Q: What chemical problem does this site on the DUF302 domain-containing protein from Bacillaceae pose?

A: A binder must cover a methionine-rich hydrophobic surface spanning helices and strands, while accommodating the charged and polar groups scattered across it. All structures and outcomes here are computed, not measured.

Q: The target sequence is: MYHYVVTSEKSAAELKDALYEVVPTIQFGILGELDLMAIMQKKGVDYNQASYAFEVCNPKRAKALIDQNPLAHMFLPCKVMIYEVDGTTHIGMPRPSTQAKMLEDDMLIELAKEVEDILIGAIDQIK

The starting binder, a 63-residue minibinder with two helices at the interface, is: GENGEISEEEELALMFAMNALMAALRKVDEDDDDGLSEEEFKAIIEGYLKYLQLMAKEAKKQQ

The predicted pose of the binder on its target:
């Protein structure tokens, strides 16, 4: 189980607004947003379903992960995706704990799981 | 969602490549002179869309 993903009755745009509201309440920031539908249309790719990708970061926790294992740079910052498939909105992320497991560092896995649980709580609150 | 024809190894590779995929997509978003060929851009989009399909498939399993 490599991802946490749930569905929502909200639109992707509504979930995006909710994500921007909830993320600061858990001491994270949104470092960046990609509107994949707009990017694909800009390059002439016919894609008409909302699709957003976000980079989210709690700087103190990111530092702790990197201090524990510098290879954490390979999967930081954390990613959250919001996208519509056939009229159903999905919100999810790759699990930081799964990414950390690939590095076989037990303390890194525990730190990543703390981050993961916080982000799951935020996702569950807004879905 | 349709299942993807993606192996576990390919799924893990996409997870590791995600930083690079998002950085490339950000450059396309921010800069018309992004340095990507049409083939390179299509490969990036295909990889990203496959990844979204994997996530949707996992949502069904988590129900």
């Amino acid at each position: 189980m490599y991802h946490y993903v749930v569905t929502s009755e909200k639109s992707a745009a509504e979930l995006k607004d909710a994500l921007y509201e909830v993320v600061p309440t858990i001491q994270f920031g949104i470092l960046g947003e990609l509107d994949l539908m707009a990017i694909m249309q800009k390059k002439g790719v016919d894609y008409n379903q909302a699709s957003y990708a976000f980079e989210v970061c709690n700087p103190k926790r990111a530092k702790a992960l990197i201090d524990q294992n510098p290879l954490a740079h390979m999967f930081l910052p954390c990613k959250v995706m919001i996208y519509e498939v056939d009229g159903t909105t999905h919100i999810g992320m790759p699990r930081p704990s799964t990414q950390a497991k690939m590095l076989e560092d037990d303390m890194l896995i525990e730190l990543a799981k703390e981050v993961e649980d916080i982000l799951i709580g935020a996702i569950d609150q807004i879905k | 969602g349709e299942n993807g024809e993606i192996s576990e190894e390919e799924e893990l590779a996409l997870m590791f490549a995600m930083n690079a995929l998002m950085a490339a997509l950000r450059k396309v978003d921010e800069d018309d002179d992004d340095g990507l060929s049409e083939e390179e851009f299509k490969a990036i989009i295909e990889g990203y869309l496959k990844y979204l399909q994997l996530m949707a498939k996992e949502a069904k399993k988590q129900q």

This is the initial reference, against which substitutions are compared. What does A56T do in the second helix, where alanine's backbone hydrogen-bonds to target Y83?

A: Computed binding goes up sharply, making this the reference. Threonine keeps that bond, adds another to Y83 and packs on target H90. Its hydroxyl and methyl probably suit these polar aromatic neighbours.

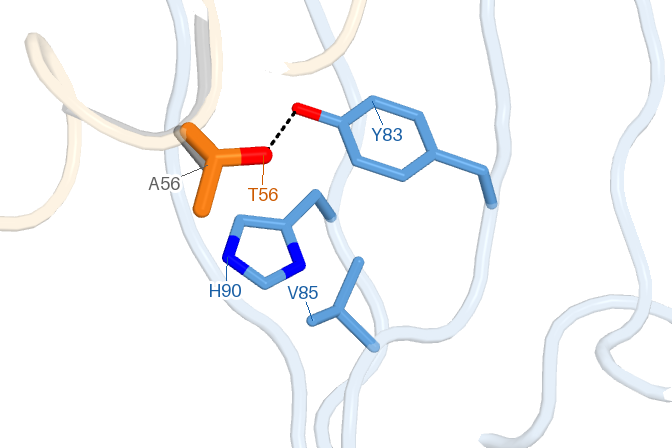
A56T with target Y83, V85 and H90, showing the old side chain in gray, the new in orange and the target in blue. These views use one predicted model apiece and draw its polar contacts as dashes; the text goes by what most predictions agree on, which may be fewer bonds.

Q: Next come L12I, D29A and L54I together. In the first helix, L12 touches target Y2 and M102, and D29 touches target I39. In the second, L54 grazes target H3.

A: Predicted affinity increases, and all three carry forward. Both isoleucines keep the leucines' contacts, while A29 stays on I39 and gains a backbone hydrogen bond to target K42. Removing a charge beside hydrophobic I39 may help, but the step isolates no single cause.

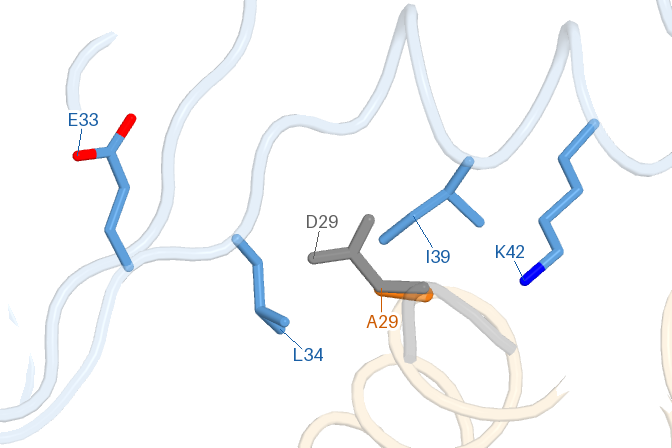
D29A with target E33, L34, I39 and K42.

Q: And A59E, where the second helix rests on target V5?

A: It scores level with the reference, which stays. Glutamate reaches further along the strand to target V6 and T7, without evident benefit.

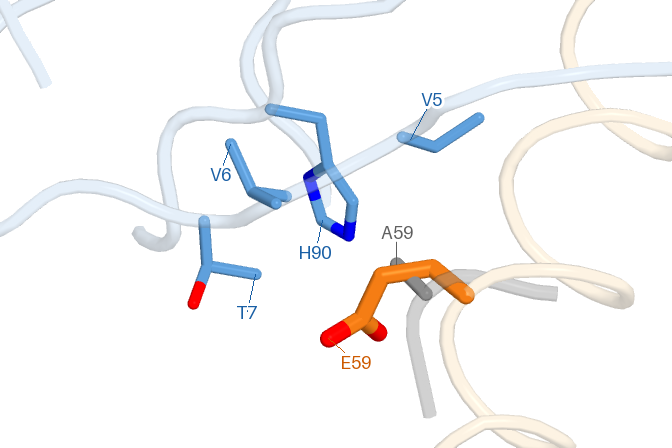
A59E with target V5, V6, T7 and H90.

Q: What about I12L, restoring leucine against target Y2 and M102?

A: Predicted affinity holds steady, so I12 remains. Leucine touches the same residues, suggesting that the earlier joint gain owes little to this position.

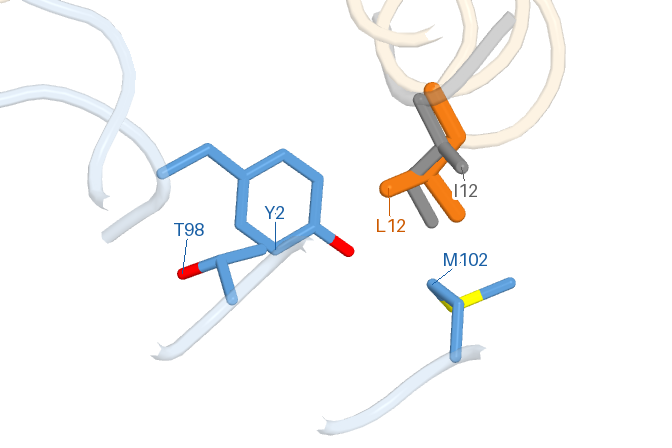
I12L with target Y2, T98 and M102.

Q: I45V shortens a second-helix side chain lying on target M40. What follows?

A: Computed binding barely moves, and I45 stays. Valine still reaches M40, so the extra carbon seems dispensable.

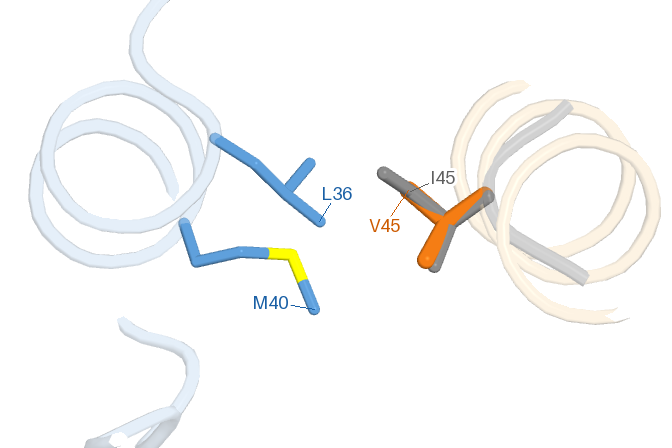
I45V with target L36 and M40.

Q: Near the binder's C-terminus, Q62 brushes target H3, Y4 and V5. How does Q62W fare?

A: It scores alongside the reference and is set aside. The large ring finds no lasting contact.

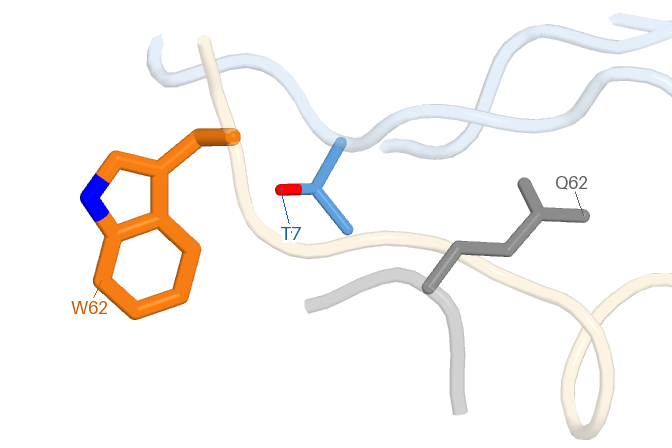
Q62W with target T7, the old binder laid onto the new pose.

Q: What about M18W, where the first helix packs on target K79?

A: Predicted affinity is lower, so methionine stays. Tryptophan touches both K79 and target M81, but binder M22 loses K79 and binder E11 loses target H3. The rigid ring may displace neighbours that flexible methionine accommodates.

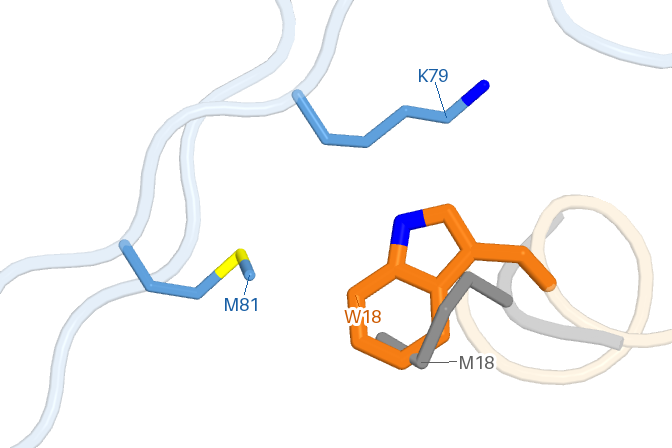
M18W with target K79 and M81.

Q: Binder A29 touches target I39 and bonds through its backbone to target K42. What does A29S do?

A: Computed binding is essentially unchanged, and alanine remains. Serine preserves both interactions, so a small polar group appears acceptable.

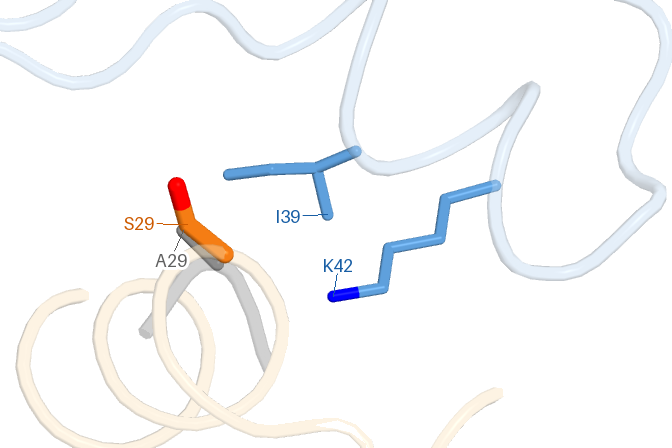
A29S with target I39 and K42.

Q: And Q62G, removing the side chain that skims target H3, Y4 and V5?

A: Predicted affinity is about the same, and Q62 stays. Glycine makes no stable contact. With tryptophan also tolerated, this position seems to contribute little.

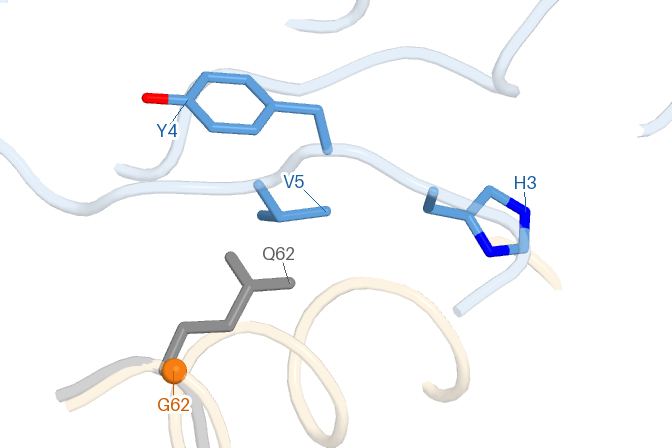
Q62G with target H3, Y4 and V5.

Q: Now take R26W, A29V and L49R. In the first helix, R26 packs on target L34 and forms a salt bridge with target E55, while A29 meets target I39 and K42. In the second, L49 packs on target Y47.

A: Computed binding goes down steeply, and none is kept. W26 lies on target G32, E33 and L34 but cannot form the salt bridge. V29 loses the K42 bond, and R49 hardly reaches Y47. Any of these losses could contribute.

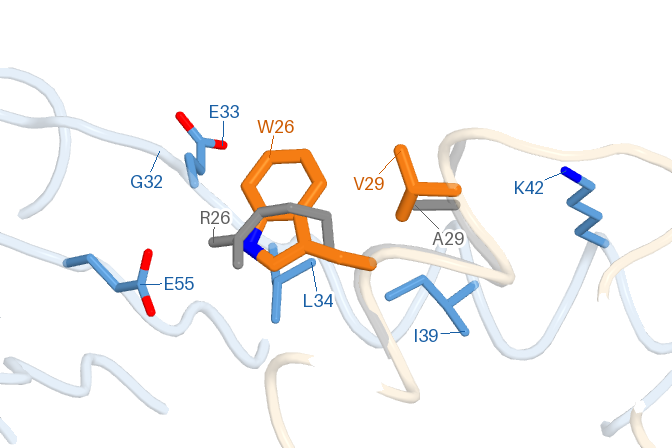
R26W and A29V with target G32, E33, L34, I39, K42 and E55.

Q: Early in the first helix, E11 packs on target Y2 and H3 and hydrogen-bonds to H3. What happens with E11V?

A: This scores above the reference and replaces it. Valine touches only Y2, but binder E58 gains packing and a hydrogen bond there, and binder M15 gains a backbone bond to target Q99. A compact, uncharged side chain may let its neighbours settle closer.

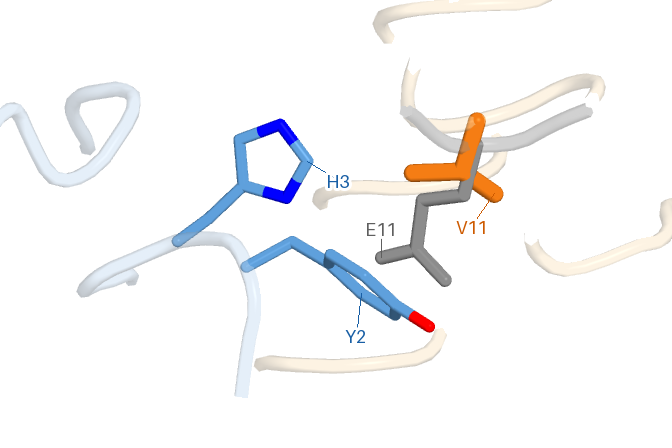
E11V with target Y2 and H3.

Q: F16, on the same helix, covers target M74, Q99 and M102. What about F16L?

A: There is no clear change in predicted affinity, so F16 remains. Leucine retains only M102, which binder M15 now touches too, perhaps compensating.

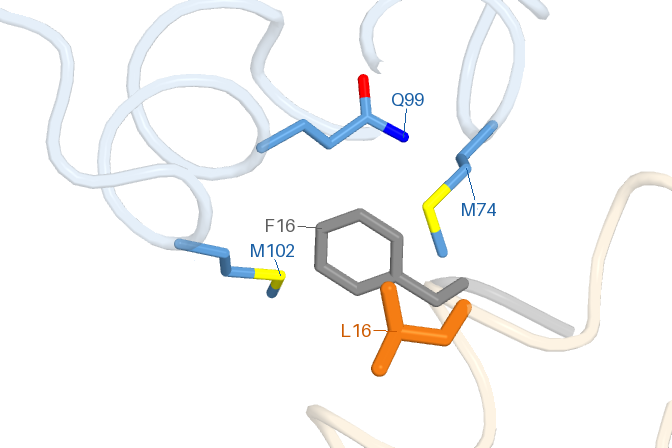
F16L with target M74, Q99 and M102.

Q: How does I12K fare against target Y2 and M102, where isoleucine packs?

A: It ties with the reference and is not adopted. Lysine touches both, probably using its hydrocarbon stem much as leucine and isoleucine use theirs.

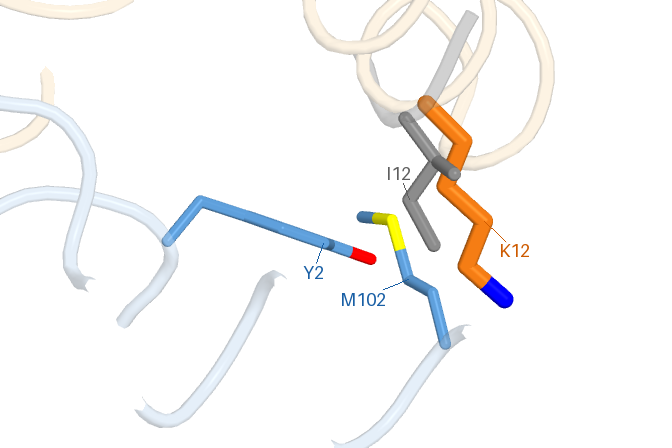
I12K with target Y2 and M102.

Q: And E8D, shortening a first-helix residue that packs on and hydrogen-bonds to target Y2?

A: Computed binding stays level, and E8 is retained. Aspartate makes the same interactions, so either length appears to serve.

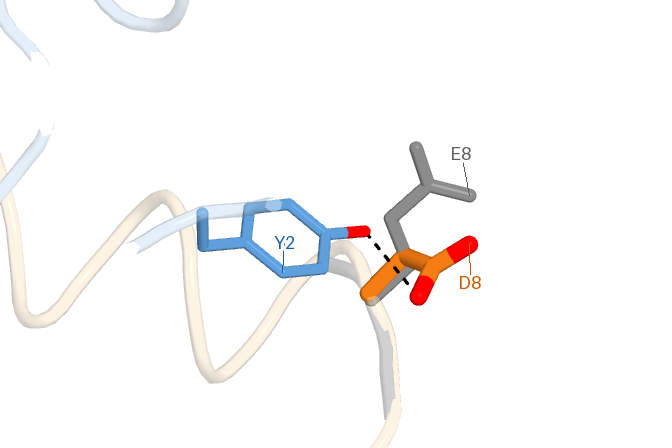
E8D with target Y2.

Q: Consider V11W, A59E and Q63M together. V11 touches target Y2, A59 touches target V5, and terminal Q63 grazes target T7.

A: Predicted affinity decreases greatly, and the reference stands. W11 spreads across target Y2, H3, P94 and Q99, while binder E8 and I12 lose Y2. E59 again reaches target V6 and T7, and M63 makes no persistent contact. Since A59E alone was neutral earlier, crowding by tryptophan is a plausible cause, though not an isolated one.

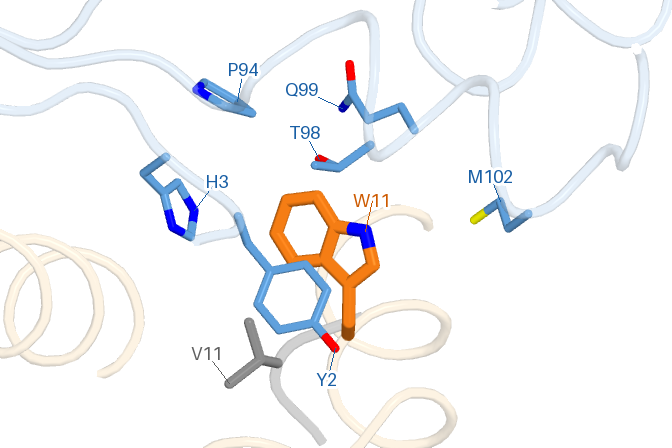
V11W with target Y2, H3, P94, T98, Q99 and M102.

Q: What about K61A, late in the second helix, where lysine has no regular target partner?

A: Predicted affinity is comparable, so K61 stays. Alanine has no partner either, consistent with a position outside the interface.

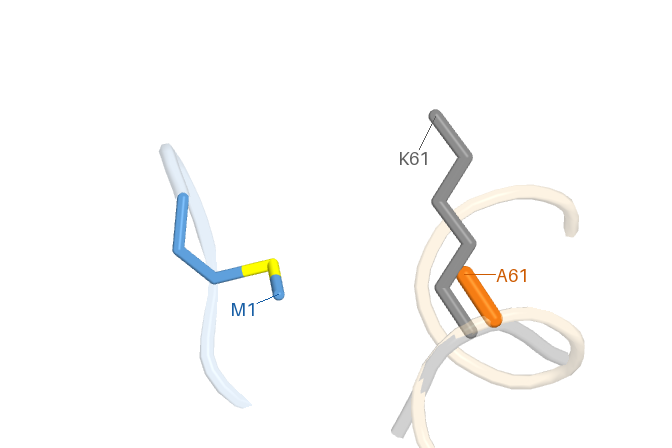
K61A with target M1.

Q: In the first helix, V28 packs on target I39 and K43 and bonds through its backbone to target K42. What does V28L do?

A: It scores below the reference, so valine stays. Leucine keeps only I39. Binder D31 also loses its backbone bond to K42, and binder F41 loses I39. The longer side chain probably disrupts the fit against this target helix.

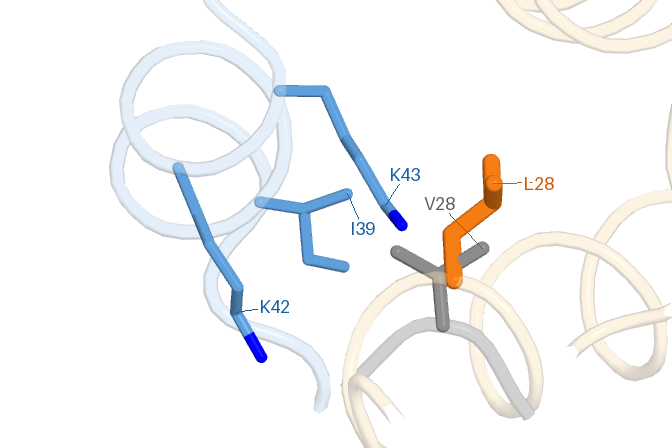
V28L with target I39, K42 and K43.

Q: And I54V, where isoleucine only skims target H3?

A: Computed binding is much the same, and I54 remains. Valine skims H3 too, and a new hydrogen bond from binder Q63 to target T7 brings no evident gain.

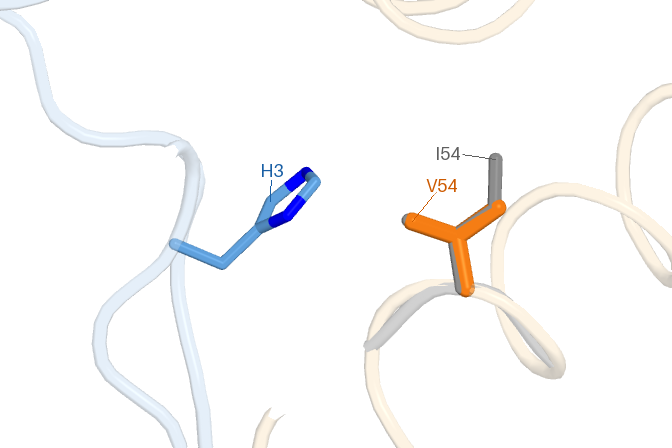
I54V with target H3.

Q: Which design is best overall?

A: The one carrying E11V, L12I, D29A, L54I and A56T. Its predicted affinity is far higher than the start's, and its interface is modelled with confidence.

Its sequence is: GENGEISEEEVIALMFAMNALMAALRKVAEDDDDGLSEEEFKAIIEGYLKYLQIMTKEAKKQQ

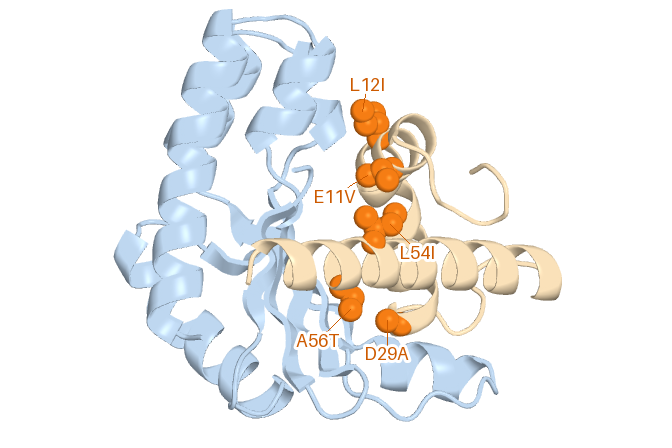
The final complex, with the target pale blue, the binder pale orange and side chains that differ from the start as orange spheres.

Q: What does this target want from a binder?

A: The predictions favor threonine at binder position 56, beside target Y83 and H90, and compact valine at 11, beside target Y2. They favor flexible methionine at 18 and valine at 28, with small alanine or serine at 29 preserving the backbone bond to target K42.

Binder M15, M22, L25, F41, Y48, L52 and M55 supply hydrophobic packing, while N19, Y51 and E58 supply hydrogen bonds, although none was varied. The R26 salt bridge to target E55 and L49 against target Y47 look worth keeping, on evidence from combined substitutions only. Binder positions 8, 12, 16, 45, 54, 59, 61 and 62 tolerate the alternatives tried.

The main thing to avoid is extra bulk at 18 and 28, and probably at 11. Touching more target residues brings no predicted benefit when neighbouring side chains lose their hold.